HigA-1 is a Corynebacterium antitoxin, the partner of a toxin in a bacterial toxin-antitoxin pair. The site considered here combines a loop near the start of its chain with a helical surface where hydrophobic side chains lie among glutamates and serines.

Target sequence: MSNSLTTTDTNNHADTEITPAPHPGEILALEFLEPMNLTQYRLAQDIGVAESQISKLIHGKISLTAPLAVRLAAYFGNSAEFWSGIQQSYDLFHARLTIDVSNIPTRKIA

The starting design is a helical minibinder of 82 residues: SLEEEVEKFVKELKEKIKKLFDEGKVEEAAELLVKEIKENMGNEGDWLVDLIEKNSNREDVILQALKIFKRYMKEKVKKLLQ

This is the structural model for those sequences.
């Protein structure tokens, strides 16, 4: 089934909308580190994780996990839900692009 | 100037959102911000709309989304003036 990426209409239900989504590492870099002049090294030290973990996150090599979302939220004074929501949007965007569901039946409890 | 118009627009938007928060109308604030994102960011804002709509009852998410929108608007003006 090529309901993949060439059209958005074949699976365009209100509850199946595909939206482009950045990796949360990009948001961390562009919306937090850059405006604050905050280095990856300083962030990693301040929240108690390896600098390599922050580098991988920023380059999109690892997911932003719930434990990391909690650490970032505490540090920046926002919510874990902000971070986890971005990760969820990213994950769902890419899953919808790669997973073929055309042969999966819908089953409802009636 | 264009820069001044954008700064005024974002300031007024923030004031409207905060007033809605004070009135307990958090979901209306979410809807207002979603409208502005769609009008000003087009498809580049789709992920931010999704984030807000999934968290439409959370003031903190809406305010952080507003900060991202503000940065986008300021960058958009800078590009137009280059």
């Amino acid at each position: 089934m090529s309901n993949s990426l060439t059209t958005t209409d074949t699976n365009n239900h209100a509850d199946t909308e595909i939206t482009p989504a950045p990796h949360p590492g990009e948001i961390l870099a562009l919306e937090f580190l850059e405006p604050m002049n905050l280095t990856q090294y300083r962030l990693a030290q301040d929240i108690g994780v390896a600098e390599s973990q922050i580098s991988k996150l920023i380059h999109g090599k690892i997911s932003l996990t719930a434990p990391l979302a909690v650490r970032l939220a505490a540090y920046f004074g926002n919510s874990a839900e902000f971070w986890s929501g971005i990760q969820q949007s990213y994950d769902l965007f890419h899953a919808r692009l790669t997973i073929d569901v055309s042969n999966i039946p819908t089953r409802k409890i009636a | 100037s264009l820069e001044e118009e954008v700064e005024k627009f974002v300031k007024e938007l923030k004031e409207k959102i905060k007033k809605l928060f004070d009135e307990g109308k958090v979901e209306e604030a979410a809807e207002l911000l979603v409208k502005e994102i769609k009008e000003n960011m087009g498809n580049e804002g789709d992920w931010l709309v999704d984030l807000i709509e999934k968290n439409s009852n959370r003031e903190d998410v809406i305010l952080q989304a507003l900060k991202i929108f503000k940065r986008y608007m300021k960058e958009k003006v800078k590009k137009l003036l280059q």

All structures and changes in binding described here are computed, and none is a laboratory measurement. Each mutant is built on, and compared with, the best design so far, called the reference. Substitutions are always in the binder.

## Mutant 1: position 60

Q: What happens with p.Asp60Tyr, in helix 4?

A: The mutant scores far below the starting design. The binder's Asp60 hydrogen-bonds to the target's Ser79, whereas with tyrosine the model cannot place the binder reliably. A bulky ring is probably a poor stand-in for a compact carboxylate beside this target loop.

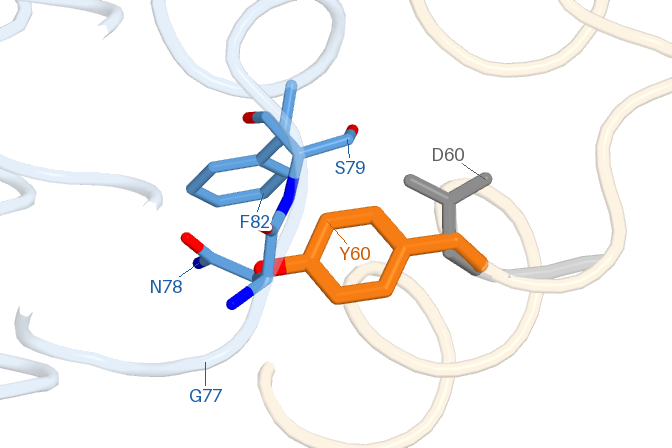
The p.Asp60Tyr mutant laid onto the earlier pose, with the old side chain gray, the new one orange and the target's Gly77, Asn78, Ser79 and Phe82 blue. Only one of the repeated predictions is pictured each time, with dashes for its possible hydrogen bonds; a bond that most other predictions lack is treated as absent in the text.

## Mutant 2: position 51

Q: How does p.Leu51Ser, in helix 3, fare?

A: It ranks worse. The binder's Leu51 rests against the target's Phe82, Gly85 and Ile86, and the serine version has no dependable binding arrangement. Small, polar serine presumably leaves this hydrophobic patch poorly covered.

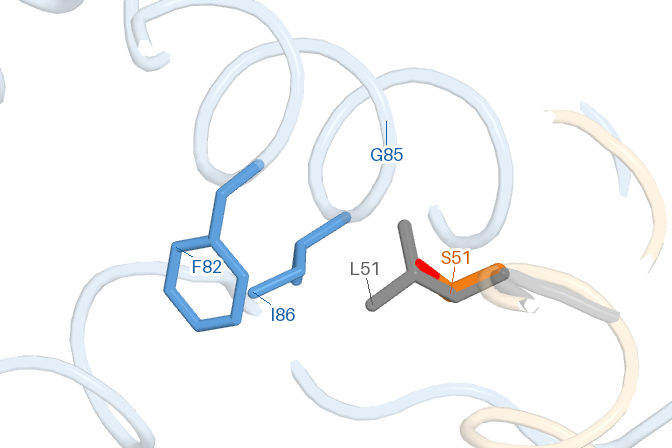
The p.Leu51Ser mutant laid onto the earlier pose, by the target's Phe82, Gly85 and Ile86.

## Mutant 3: positions 8 and 44

Q: What comes of reversing two charges with p.Lys8Glu/p.Glu44Arg?

A: Predicted affinity rises, and this becomes the reference. Position 8, in helix 1, makes no lasting target contact either way. In the loop before helix 3, Glu44 had none either, but Arg44 lies against the target's Thr19. The binder shifts, losing the contacts of its Asp46 with Thr19 and its Leu51 with Ile86. Arginine may suit this acidic stretch of the target, though the two substitutions are not tested separately.

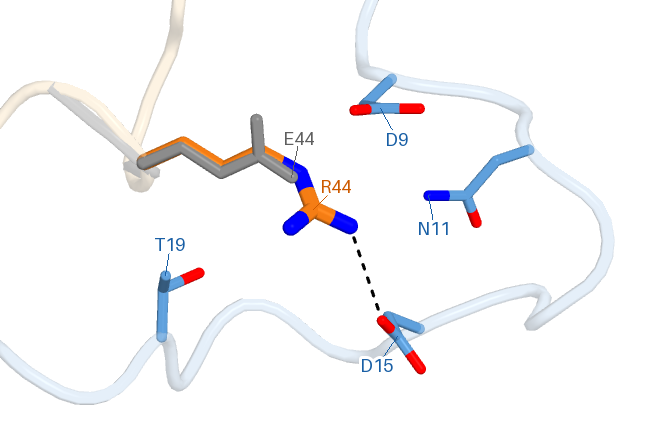
The p.Glu44Arg site with the old binder laid onto the new pose, showing the target's Asp9, Asn11, Asp15 and Thr19.

## Mutant 4: positions 44 and 60

Q: What is the effect of p.Arg44Gln/p.Asp60Ser?

A: The modelled interface deteriorates sharply. In the reference, Arg44 meets the target's Thr19, and Asp60 hydrogen-bonds to both the side chain and backbone of the target's Ser79. With shorter, neutral residues at both positions, the binder's placement becomes uncertain. Either loss could be responsible.

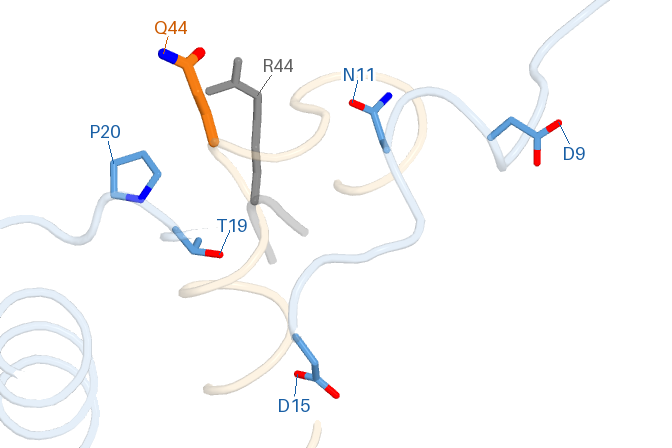
The p.Arg44Gln site with the target's Asp9, Asn11, Asp15, Thr19 and Pro20.

## Mutant 5: positions 39 and 50

Q: Where does p.Glu39Ser/p.Asp50His rank?

A: Far worse than the reference. Glu39, in helix 2, only grazes the target's Leu5, while Asp50, in helix 3, hydrogen-bonds to the target's Ser89. The mutant yields no trustworthy complex. Histidine's ring may fit badly where aspartate sat, but its effect cannot be separated from that of Ser39.

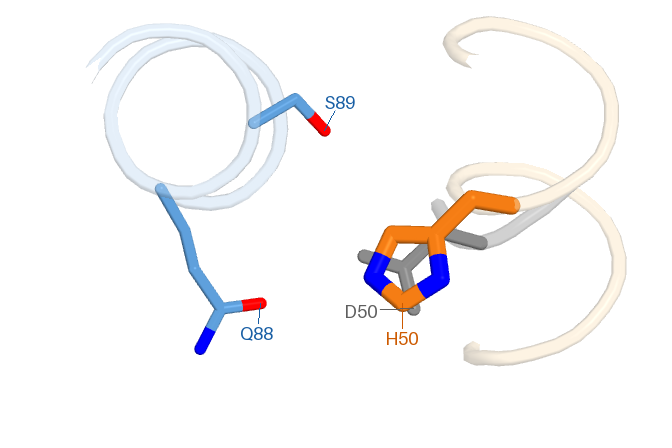
The p.Asp50His site with the target's Gln88 and Ser89.

## Mutant 6: position 6

Q: What does p.Val6Leu do in helix 1?

A: It scores about level with the reference and is not kept. Neither valine nor leucine holds a contact with the target. The binder's position shifts, but a conservative swap outside the interface seems to matter little.

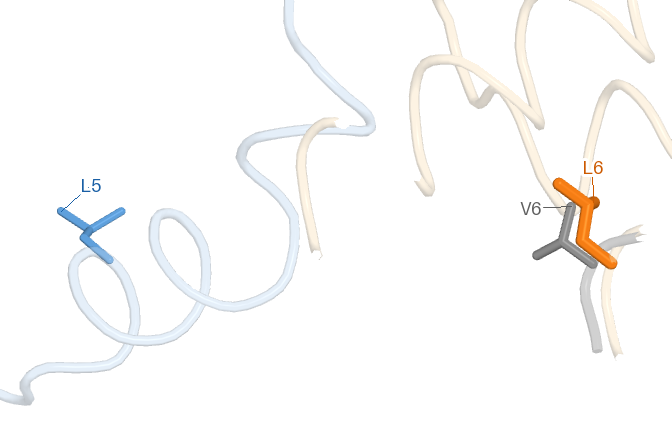
The p.Val6Leu site with the target's Leu5.

## Mutant 7: position 58

Q: How does the model respond to p.Arg58Lys, in the loop before helix 4?

A: The modelled interface improves, and the lysine is carried forward. Arg58 formed a salt bridge with the target's Glu81, whereas Lys58 lies against both Glu81 and Ser79. As the binder resettles, its Asp60 gains contact with the target's Asn78 and its Asp50 loses the hydrogen bond to Ser89. Slimmer lysine may let this loop fit more snugly while keeping a positive charge near the glutamate.

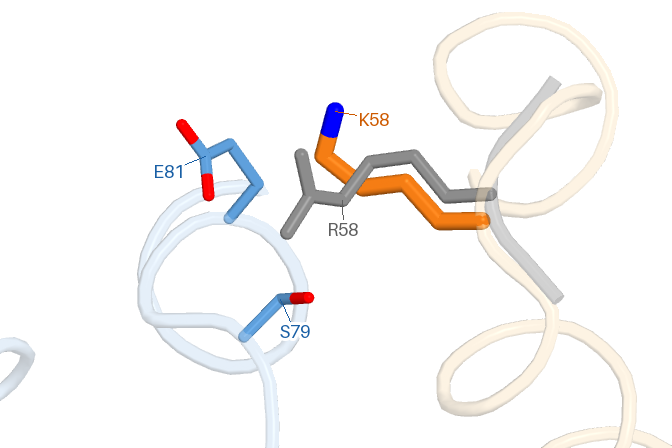
The p.Arg58Lys site with the target's Ser79 and Glu81.

## Mutant 8: position 68

Q: What follows from p.Ile68Val, in helix 4?

A: Predicted affinity falls steeply. Ile68 touches the target's Glu31 and Phe82, but valine, one carbon smaller, reaches only Glu31, and the binder moves. That extra reach toward the aromatic ring appears to be important.

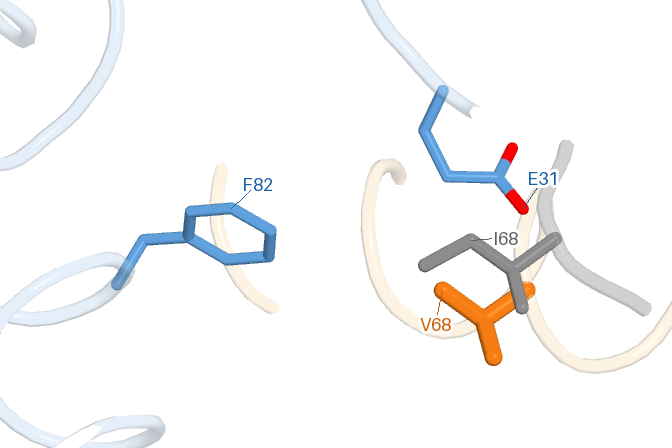
The p.Ile68Val site with the target's Glu31 and Phe82.

## Mutant 9: position 45

Q: What about p.Gly45Leu, in the loop before helix 3?

A: This mutant scores above the reference and replaces it. Gly45 had no stable target contact, and Leu45 merely brushes the target's Thr19. More happens around it as the binder shifts: Arg44 forms a backbone-to-backbone hydrogen bond with Thr19, and the binder's Tyr72 also meets that threonine, although Trp47 leaves the target's Ile86. Replacing flexible glycine may steady the loop in a shape that pairs with the target chain.

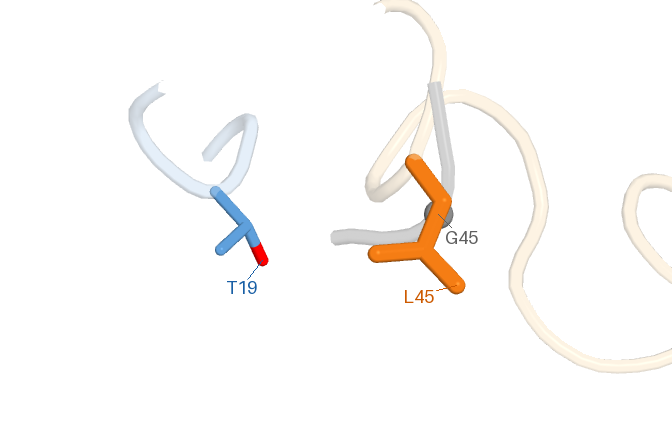
The p.Gly45Leu site with the target's Thr19.

## Mutant 10: position 60

Q: How does p.Asp60Tyr fare on the current reference?

A: It again ranks far worse. Asp60 now nestles against the target's Asn78 and Ser79, hydrogen-bonding to the serine's side chain and backbone. With tyrosine, no reliable complex emerges, which suggests that the gains elsewhere cannot make up for disturbing this spot.

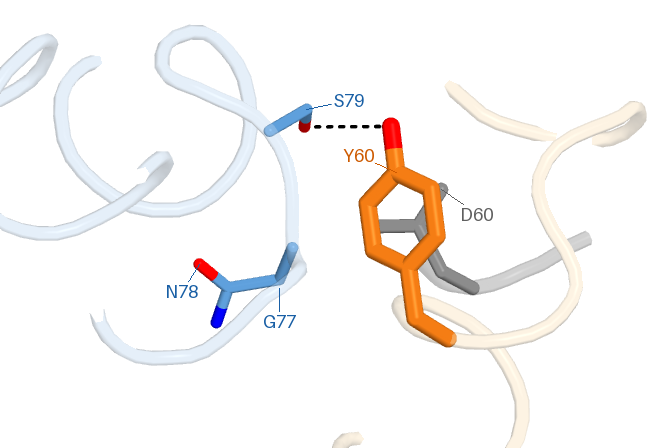
The p.Asp60Tyr site with the target's Gly77, Asn78 and Ser79.

## Mutant 11: position 55

Q: What changes with p.Asn55Leu, in the loop after helix 3?

A: Predicted affinity is essentially unchanged, so asparagine stays. Asn55 skims the target's Glu81, and leucine makes fuller contact with it. A hydrophobic side chain may simply have little to gain beside a charged one.

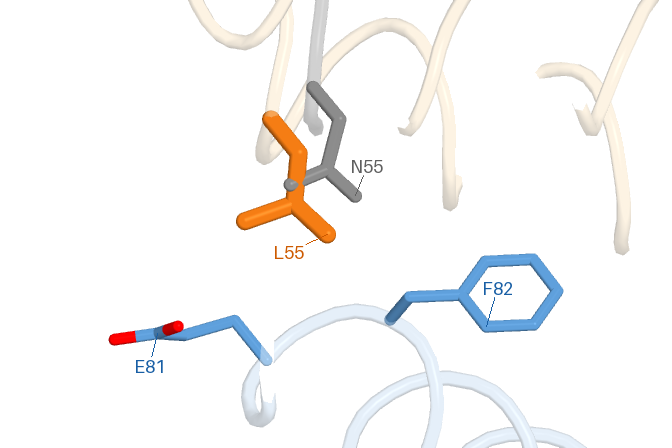
The p.Asn55Leu site with the target's Glu81 and Phe82.

## Mutant 12: position 60

Q: What does p.Asp60Ser do on its own?

A: By the model, the mutant is much less likely to bind. The hydrogen bonds to the target's Ser79 disappear, leaving Ser60 in only faint contact with Gly77 and Asn78. The binder shifts, and its Lys58 comes away from the target's Glu81. Since both small serine and large tyrosine do poorly, aspartate's particular reach and hydrogen bonding probably matter. This substitution could also account for mutant 4's result.

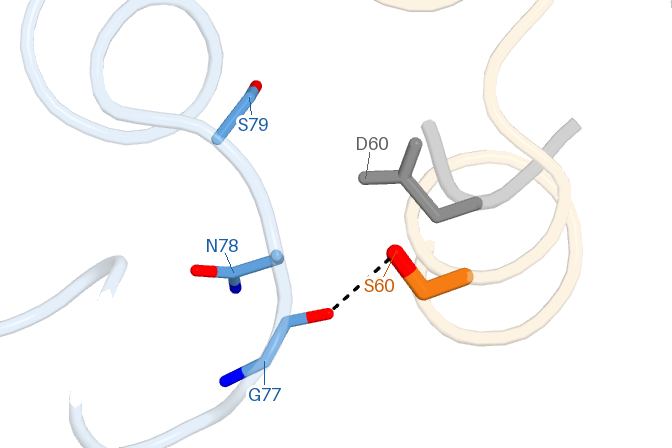
The p.Asp60Ser site with the target's Gly77, Asn78 and Ser79.

## Mutant 13: position 47

Q: How does p.Trp47Asn, in helix 3, compare?

A: It scores far below the reference. Trp47 lies against the target's Ala21 and Pro22, and without it the model finds no convincing placement. Proline often stacks well on aromatic rings, and asparagine likely offers too little surface to replace the indole.

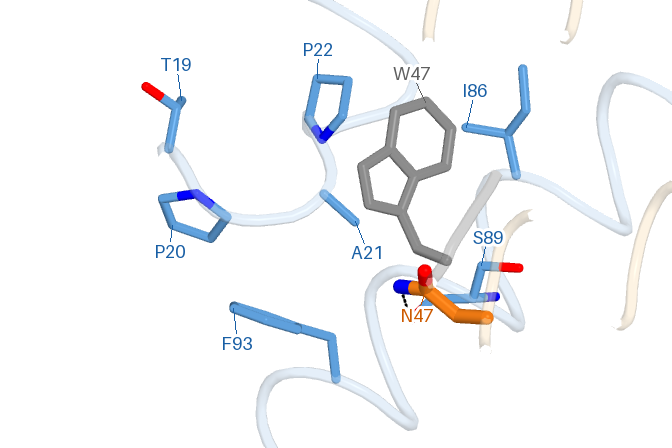
The p.Trp47Asn site with target residues including Thr19, Pro20, Ala21, Pro22 and Ile86.

## Mutant 14: positions 40 and 58

Q: What is the outcome of p.Asn40Val/p.Lys58His?

A: The mutant ranks worse. In helix 2, Val40 reaches the target's Leu5, where Asn40 had no lasting contact. The binder's Lys76 also hydrogen-bonds to the Leu5 backbone, and Leu45 settles against the target's Thr19. His58, however, keeps only Glu81 of lysine's target partners, losing Ser79. Mostly neutral histidine may suit the glutamate less than lysine or arginine does, though Val40 could also contribute to the drop.

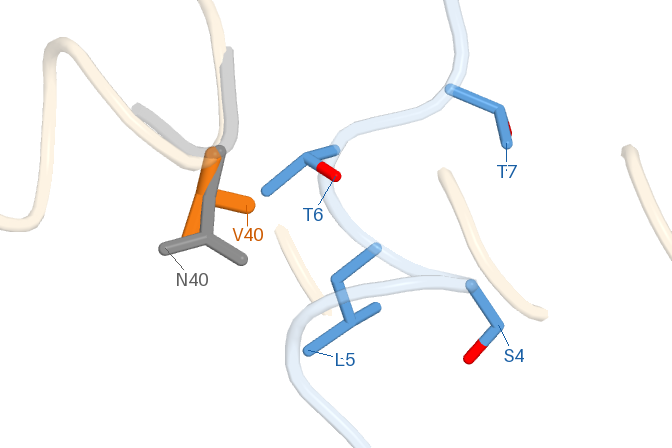
The p.Asn40Val site with the target's Ser4, Leu5, Thr6 and Thr7.

## Mutant 15: positions 31, 40 and 76

Q: What results from p.Glu31Lys/p.Asn40Gln/p.Lys76Phe, in helices 2 and 4?

A: The mutant is more likely to bind, by the model, and all three substitutions are kept. None of these binder positions holds a target contact before or after. Elsewhere, Arg44 gains a backbone-to-backbone hydrogen bond with the target's Glu17, Trp47 hydrogen-bonds to the Thr19 backbone, and Leu51 regains the target's Ile86. The effect looks indirect, and the contacts do not reveal which substitution causes it.

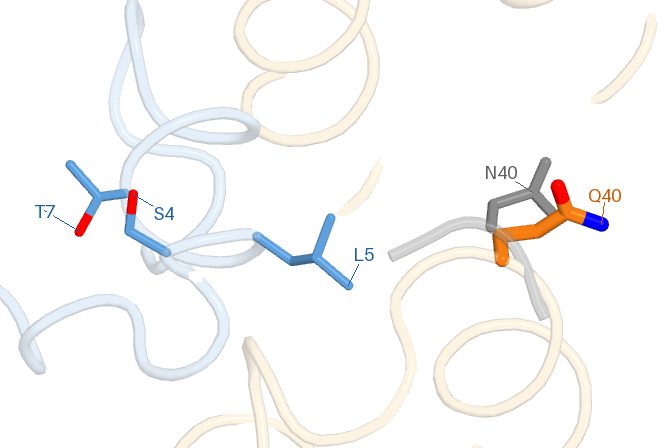
The p.Asn40Gln site with the target's Ser4, Leu5 and Thr7.

## Mutant 16: positions 43, 64 and 71

Q: What happens with p.Asn43Arg/p.Gln64Glu/p.Arg71Ser?

A: Predicted affinity falls a long way. In the loop, Arg43 leans on the target's Ile18, where Asn43 only skirted Glu17 and Ile18. In helix 4, Glu64 keeps glutamine's contacts with the target's Phe32 and Phe82 but brings a charge to those rings. Ser71 gives up arginine's hydrogen bond to the target's Leu30 backbone and its salt bridge with Glu31, which it now scarcely reaches.

The binder shifts, and its Arg44 gains a hydrogen bond to Thr19. Trp47 loses its own bond to that threonine, while Leu51 and Ile68 part from the target's Ile86 and Glu31, respectively. Both helix 4 substitutions are plausible causes, but neither is isolated.

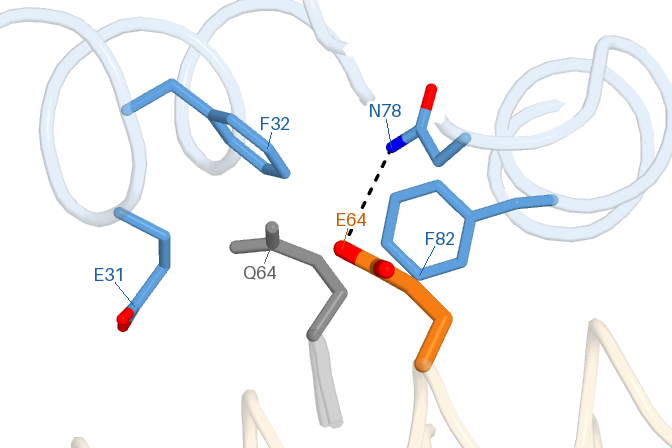
The p.Gln64Glu site with the target's Glu31, Phe32, Asn78 and Phe82.

## What the predictions favor

The best design overall is mutant 15, which carries p.Lys8Glu/p.Glu31Lys/p.Asn40Gln/p.Glu44Arg/p.Gly45Leu/p.Arg58Lys/p.Lys76Phe. It ranks far better than the start, and its interface is modelled with confidence.

Final sequence: SLEEEVEEFVKELKEKIKKLFDEGKVEEAAKLLVKEIKEQMGNRLDWLVDLIEKNSNKEDVILQALKIFKRYMKEFVKKLLQ

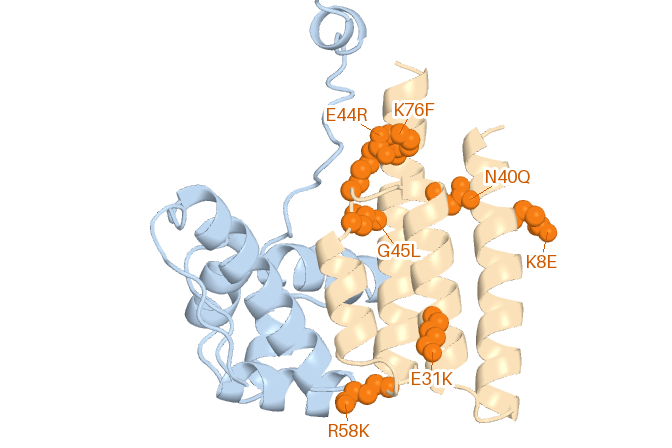
The final complex, with the target pale blue, the binder pale orange and side chains that differ from the start as orange spheres.

The predictions favor a well-filled hydrophobic center. That means a large aromatic at binder position 47 over the target's Ala21 and Pro22, leucine at 51 over Phe82, Gly85 and Ile86, and isoleucine at 68 reaching Ile27, Glu31 and Phe82. The binder's Val61 and Gln64 also border Phe82.

Around this center, they favor aspartate at 60 to hydrogen-bond with the target's Ser79, and lysine at 58 beside Glu81. The binder's Arg44 pairs with the target backbone at Thr16, Glu17 and Thr19, while Leu45 and Tyr72 flank Thr19. Arg71 bridges to the target's Glu31 and Lys54 hydrogen-bonds to Gln88, though neither is tested alone.

The changes the model disfavors most clearly are smaller side chains at 47, 51 or 68, and tyrosine or serine at 60. Extra contact alone, as at 55 or along the target's Leu5, is no assurance of stronger predicted binding.